Nanobody substitutions against Treponema pallidum phosphoglycerate mutase

The target was the 2,3-bisphosphoglycerate-dependent phosphoglycerate mutase of Treponema pallidum.

Target sequence: MKLVLIRHGESEWNRLNLFTGWTDVPLTPRGESEAQEGGRVLQEAGFDFDLCYTSFLKRAIRTLNFVLQALDREWLPVHKSWKLNERHYGDLQGLNKTETAQKYGEQQVRVWRRSFDVAPPPLTVGDARCPHTQASYRGVCASGRTPVLPFTESLKDTVARVVPYFEEEIKPQMISGQRVLIVAHGNSLRALMKHIESLDETQIMEVNLPTGVPLVYEFEADFTLCGKRFLGNEADVAARAQAVADQGKSN

Starting nanobody (numbered sequentially, like the target): QVQLQESGGGLVQPGGSLRLSCAASGFDFADFLMSWVRQAPGEGREWVSRIISIGGLTYYADSVKGRFTIARDNVKNTLYLLMDSLKSDDTAVYYCARTVRLLHDEYFYVYWGQGTQVTVSS

Computed backbone of the complex, before any changes:
């Protein structure tokens, strides 16, 4: 069995080094090119898919669309879920690293950027950024009870929503023989990588997931992990990982 | 703009000690994982040691474990390698490298210093 993960291409707020989280910003032209190249690399390696998963955020959805266009597979079923959204950065969303340090102090920003289980300050009720007021999430809230959508998250909180979604919705499709592609975000994919590889927080800490580069996991029939590799030119992969590292963990 | 400048190498007798330093500028040093890598004459580059961005967790190649200590000062933007009980096999050019972790066990070194020569001979 194989699983392919792709972090979305560069977004406008990645370029500006802003905490993005659940802010629904578009790809840059470079991000679009990265997504197209990811699709080309998959095609050259002989990959094909039966269904796809992505988040509710346009940068991930558009990355998937460019990958599917390059594969000539735009008709494939796509499952979108907020469970694959980026880590929610609460009140930090829209701030750059310098502005955040000025507002809260450098030490406090390091805590939020470096801790597995410490969340940023939450959005207040009534904030226009709150997910429950946005059209994208109306279907999630349609049951007569408001689902608990985050007003902030630590990486631990992100793990707590991503991992059950993978185990309950995605993994059964893989076991049934479906070839799965997931396009999502830096922290949400690191949460999944931590789970798949059975890593502790120190092992996943400081991993720099390059934008637009396919990561392939291979499994035995019993779902034992037996292979992992990035596809594409090694120099290009390293350069994109370096660009991510230069931006810090404000994804 | 990223600059890494190693110093502290030299000629030392077997059993001796050296302290290497690497001055970093042009980036937020405290945000990066850092490594020491060495290259012996006629050989490929060999990883020596690694330290996480906040310090505290350190990793060593088996060939140097117990003899070398990596440290960092995030206030002074400086990486250190303290080398004790030096052997002739430790003779190499030592490089400071800003390190990118791609997978938990896969590392790339895009920015390097010029290196500092360590020679262990009697």
């Amino acid at each position: 069995m194989k699983l392919v993960l792709i972090r979305h291409g560069e977004s406008e707020w990645n370029r500006l080094n802003l905490f993005t989280g659940w802010t629904d910003v578009p790809l840059t032209p470079r991000g679009e090119s990265e997504a197209q190249e990811g699709g080309r690399v998959l095609q050259e390696a002989g990959f094909d898919f039966d269904l796809c998963y992505t988040s509710f955020l346009k940068r991930a959805i558009r990355t998937l669309n460019f990958v599917l266009q390059a594969l000539d597979r735009e008709w494939l079923p796509v499952h979108k879920s907020w469970k694959l959204n980026e880590r929610h950065y609460g009140d930090l969303q829209g701030l750059n690293k310098t502005e955040t340090a000025q507002k809260y102090g450098e030490q406090q920003v390091r805590v939020w950027r470096r801790s597995f289980d410490v969340a940023p300050p939450p959005l207040t009720v009534g904030d226009a950024r709150c997910p429950h007021t946005q059209a994208s999430y109306r279907g999630v809230c349609a049951s007569g009870r408001t689902p608990v959508l985050p007003f902030t998250e630590s990486l631990k909180d992100t793990v707590a929503r991503v991992v059950p979604y993978f185990e309950e919705e995605i993994k059964p499709q893989m076991i049934s023989g479906q070839r799965v592609l997931i396009v999502a975000h830096g922290n949400s994919l690191r949460a999944l990588m931590k789970h798949i590889e059975s890593l502790d927080e120190t092992q996943i800490m400081e991993v720099n997931l390059p934008t637009g580069v396919p990561l392939v996991y291979e499994f035995e029939a019993d779902f034992t992990l037996c292979g992992k590799r990035f596809l594409g030119n090694e120099a290009d992969v390293a350069a994109r990982a370096q660009a991510v590292a230069d931006q810090g963990k404000s994804n | 703009q990223v600059q890494l400048q190693e110093s502290g190498g030299g000629l030392v007798q077997p059993g001796g000690s050296l302290r290497l330093s690497c001055a970093a500028s042009g980036f937020d040093f405290a945000d990066f994982l850092m490594s020491w890598v060495r290259q012996a004459p006629g050989e490929g580059r060999e990883w020596v040691s690694r330290i996480i961005s906040i310090g505290g967790l350190t990793y060593y190649a088996d060939s140097v474990k117990g003899r070398f200590t990596i440290a960092r000062d995030n206030v002074k933007n400086t990486l250190y390698l303290l080398m004790d009980s030096l052997k002739s096999d430790d003779t190499a050019v030592y490089y400071c490298a800003r390190t990118v972790r791609l997978l938990h066990d896969e590392y790339f070194y895009v920015y390097w210093g010029q290196g500092t020569q360590v020679t262990v001979s009697s």

All structures and binding effects here were computed, and none was measured.

1. For the F108L variant, we expected stronger binding than for the starting design. In CDR3, leucine rested against target A238 as phenylalanine had, and binder V100 picked up target A245. The smaller hydrophobic side chain probably fitted this helix more easily. F108L was carried forward.

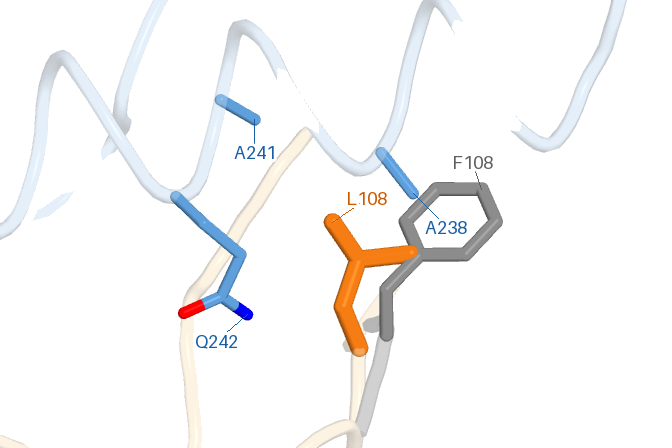
F108L beside target A238, A241 and Q242, with the old side chain gray, the new one orange and target residues blue. Throughout, dashed lines are the polar contacts of just the one model drawn; some don't hold up in repeat predictions, and the text doesn't count them.

2. H104K was classified as affinity-enhancing in the prediction. This CDR3 histidine had hydrogen-bonded to target E197 and K228. Lysine lay along E197, made backbone hydrogen bonds with it and still touched target L199 and Q203. A flexible cation plausibly suited the acidic neighbor. Despite some lost CDR1 and CDR2 contacts, H104K was kept.

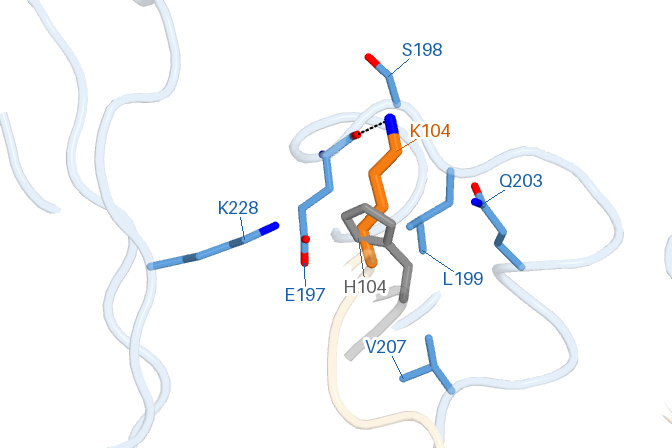
H104K among target E197, S198, L199, Q203 and K228.

3. With L103D, predicted binding worsened sharply against the best design so far. The CDR3 leucine had nestled among target E197, L215, K228 and F230. Aspartate formed a salt bridge with K228 but abandoned L215 and F230 and brought its charge close to E197. Repulsion and lost hydrophobic packing likely outweighed the ion pair.

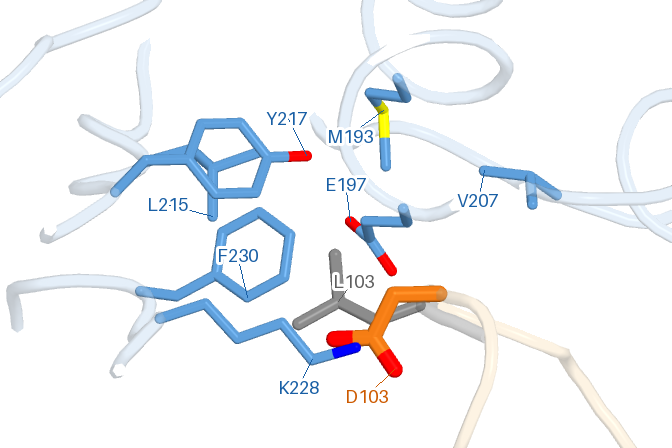
L103D with target E197, L215, K228 and F230.

4. D28T+L102F+L103W on the binder sent modelled binding far below the best design so far. Previously, D28 in CDR1 had paired with target R110, while L102 and L103 in CDR3 both touched target F230. The candidate could not be placed reliably. Crowding by adjacent aromatics was conceivable, but no single substitution could be blamed.

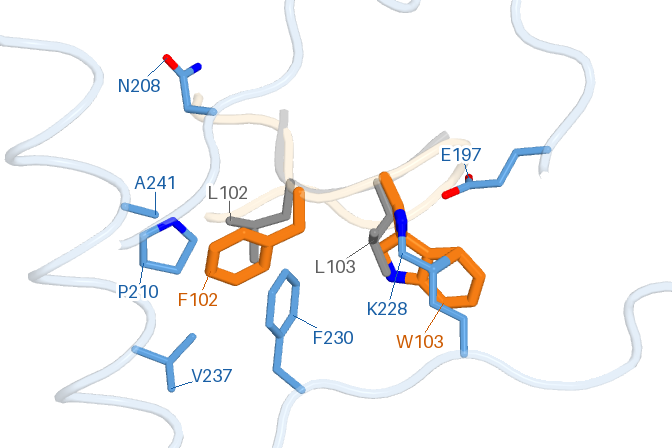
L102F and L103W near target E197, P210, K228 and F230.

5. Following V110A, computed binding was essentially unaltered. Either side chain at this CDR3 position touched target Q242, suggesting that valine's extra methyl groups added little. Valine stayed.

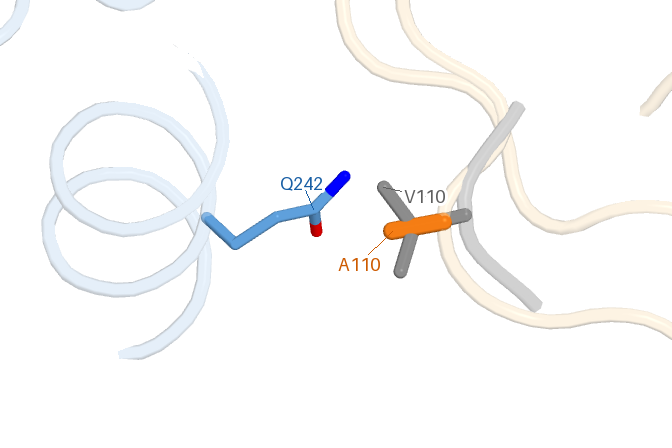
V110A next to target Q242.

6. The K104Y variant was one to drop, predicted to bind far worse. Tyrosine still reached target L199 and Q203 and hydrogen-bonded to the latter, but the lysine's contacts with target E197 disappeared. Together with the histidine result, this pointed to a preference for a flexible, positive side chain over a ring.

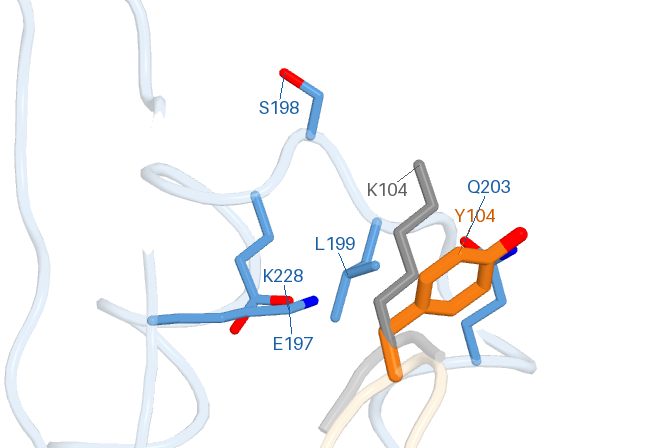
K104Y with target E197, S198, L199, Q203 and K228.

7. For A30D+I52S+R98K, we expected stronger binding than for the best design so far. In CDR1, where alanine had made no lasting contact, D30 formed a salt bridge with target R114. In CDR2, S52 only grazed target T202 and E206, which isoleucine had packed against. In CDR3, K98 gave up arginine's hydrogen bond to target Q242 and salt bridge to target D246. The added acid facing a basic helix was a plausible source of the gain, though it was never tested alone. All three were carried forward.

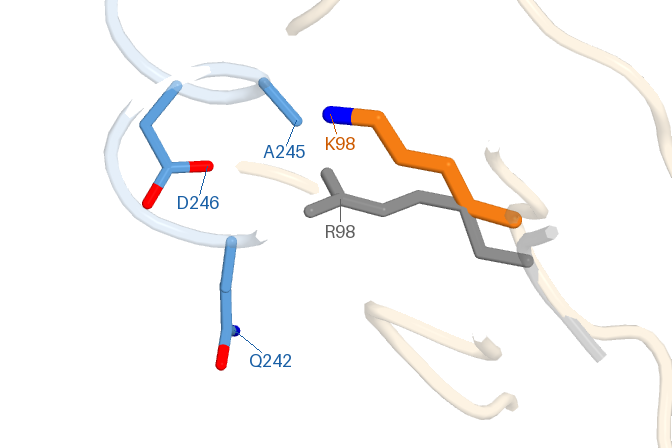
R98K facing target Q242, A245 and D246.

8. F32L was classified as strongly affinity-reducing in the model. The CDR1 phenylalanine had leaned on target A245, and with leucine no dependable binding arrangement emerged. That small contact hardly explained so large a loss, although the ring may also have supported the loop.

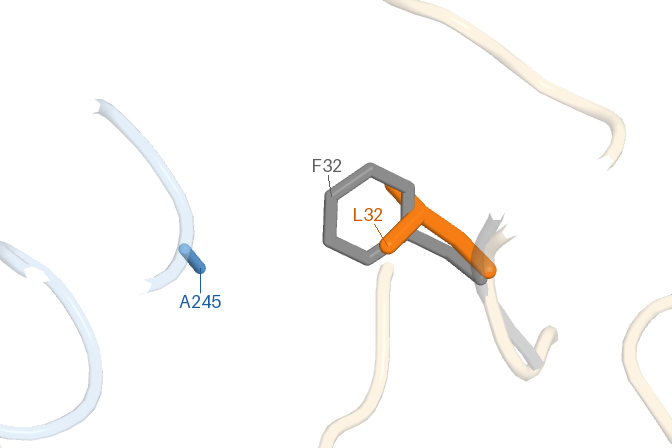
F32L, overlaid on the earlier design's pose, near target A245.

9. Predicted binding with binder substitution E106D held roughly level. Neither acid at this CDR3 position touched the target consistently, so shortening it presumably mattered little. Glutamate was retained.

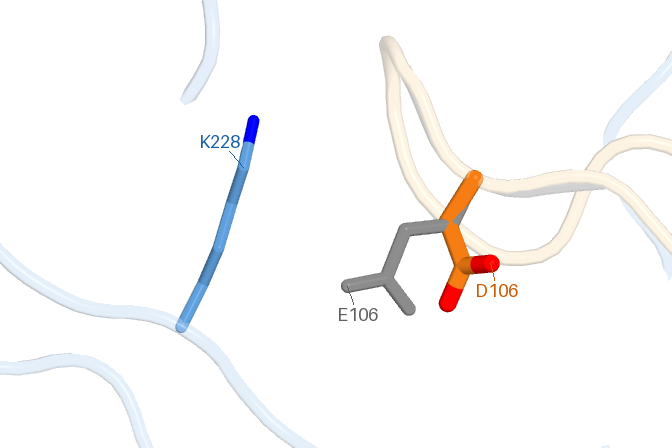
Binder E106D shown with target K228.

10. R101L on the binder brought computed binding far down from the best design so far. Leucine preserved this CDR3 position's packing against target Q203, E206 and V207 and its backbone hydrogen bond to target N208. It lost arginine's salt bridge and backbone hydrogen bond to E206, suggesting that packing could not replace those polar interactions.

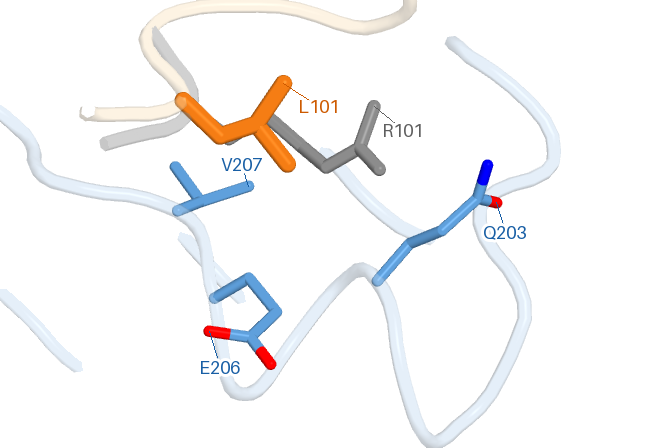
R101L alongside target Q203, E206 and V207.

11. Following V110H, predicted binding was greatly reduced. Valine had contacted target Q242 through packing and a backbone hydrogen bond, whereas the histidine candidate gave no trustworthy complex. Since alanine had been tolerated, the larger polar ring was probably a poor fit beside the helix.

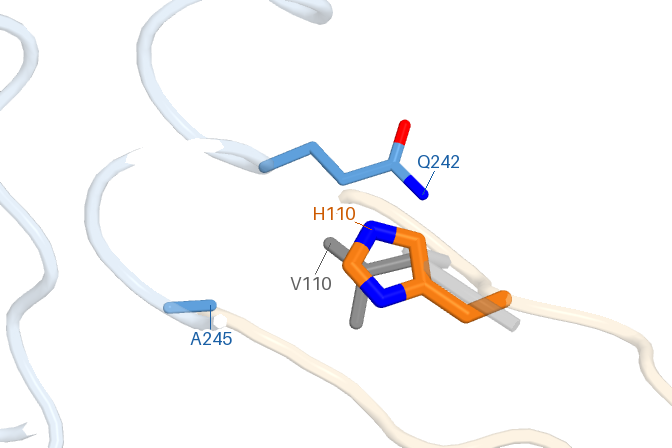
V110H, overlaid on the earlier design's pose, with target Q242 and A245.

12. The D28E+S52N+L103N variant was dropped, with worse expected binding. Binder E28 lost aspartate's salt bridges to target K97 and R113, and N52 remained as peripheral as serine. N103 still touched target E197 and K228 but no longer the hydrophobic L215 and F230. Binder D30 and D31 also lost salt bridges. Either the charged or the hydrophobic losses could have been responsible.

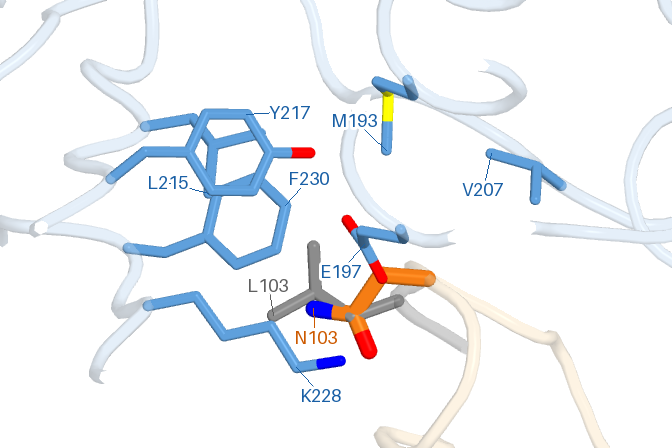
L103N amid target E197, L215, K228 and F230.

13. For L108W, we expected much weaker binding than for the best design so far. Leucine had sat on target A238, but tryptophan met target P210, V213, F230 and V237, and the nanobody docked differently. With leucine also beating phenylalanine, the original site seemed to have little room for aromatics.

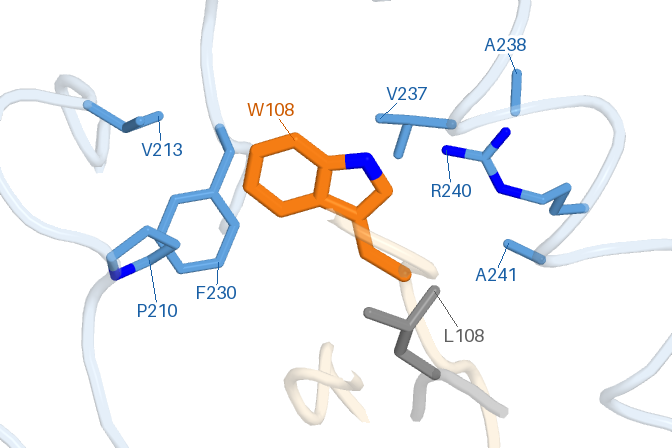
L108W with target P210, V213, F230, V237 and A238.

14. L57I+K98R+L103F was classified as affinity-reducing in the calculation. In CDR2, I57 reached target T202, where leucine had only brushed target D200. Binder R98 regained target Q242 and D246, and F103 traded target E197 for M193 and R229. Meanwhile, binder S53 lost its hydrogen bonds to target E206, and binder D28 its salt bridge to target R113. Those distant losses may have outweighed the local gains, but the cause was not isolated.

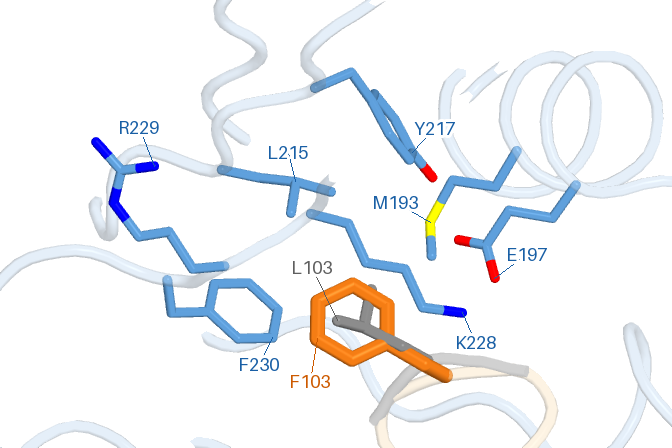
L103F among target M193, E197, L215, K228, R229 and F230.

15. With D28T+D31Q+V100Y, modelled binding worsened severely. The two CDR1 aspartates had between them paired with target K97, R113 and R114, and V100 in CDR3 had touched target N208. No reliable placement was found for this candidate. Removing the charges, adding tyrosine's bulk, or both could have explained it.

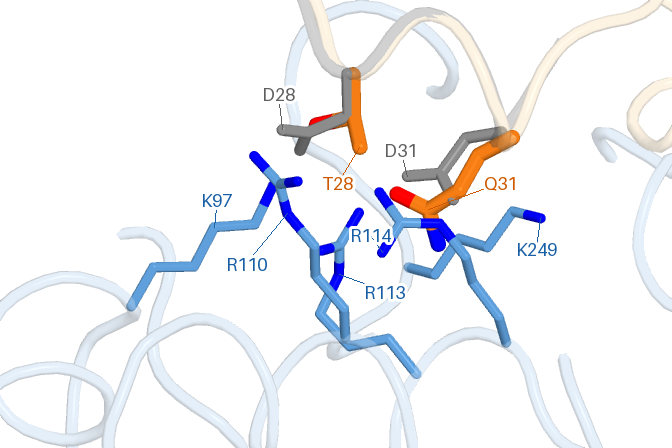
D31Q and D28T, overlaid on the earlier design's pose, near target K97, R110, R113 and R114.

16. L102F on the binder left predicted binding far below the best design so far. Leucine had made only light contact with target M193, V207, N208, F230 and A241, and phenylalanine left the nanobody's position uncertain. The space was perhaps too enclosed for a rigid ring, which could also have contributed to candidate 4's result.

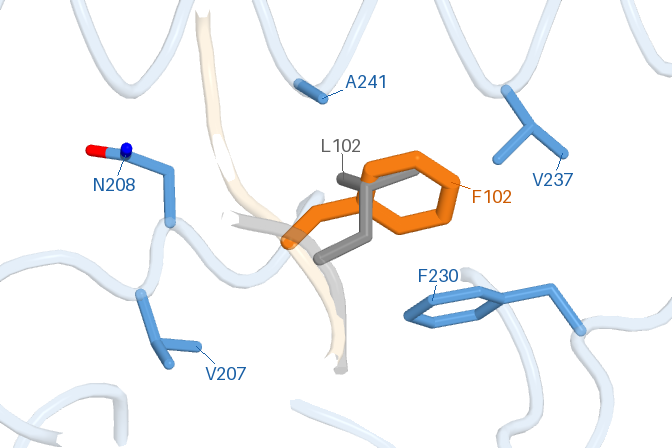
L102F with target V207, N208, F230, V237 and A241.

The best design overall was candidate 7, carrying A30D+I52S+R98K+H104K+F108L. It was predicted to bind far better than the start, with a confidently modelled interface.

Final sequence: QVQLQESGGGLVQPGGSLRLSCAASGFDFDDFLMSWVRQAPGEGREWVSRISSIGGLTYYADSVKGRFTIARDNVKNTLYLLMDSLKSDDTAVYYCAKTVRLLKDEYLYVYWGQGTQVTVSS

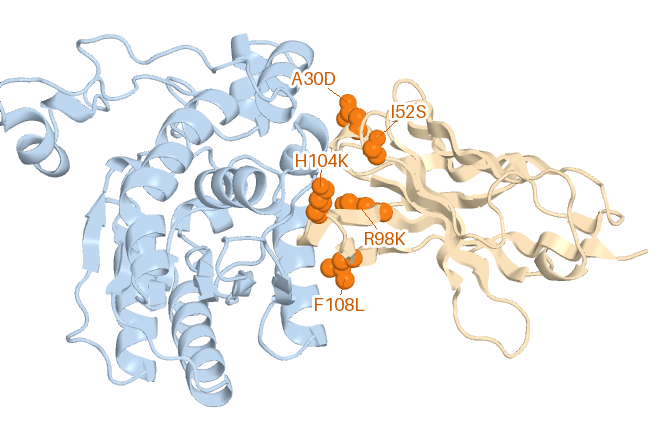
The whole final complex, with the target pale blue, the binder pale orange and side chains that differ from the start as orange spheres.

The predictions favored a binder with an acidic CDR1, where aspartates at 28, 30 and 31 faced target K97, R113 and R114, although those positions changed only in combined candidates. They also favored phenylalanine at binder position 32. In CDR3, they preferred long, positive side chains beside the target's acids, with R101 at target E206 and K104 at target E197. Leucine did best at binder positions 102, 103 and 108, with L103 covering target L215 and F230 and L108 resting on target A238. Binder position 110 accepted a small residue, either valine or alanine.

By the same predictions, the things to avoid on the binder were aromatic rings at 102, 104, 108 and 110, an acid at 103, and leucine in place of F32 or R101.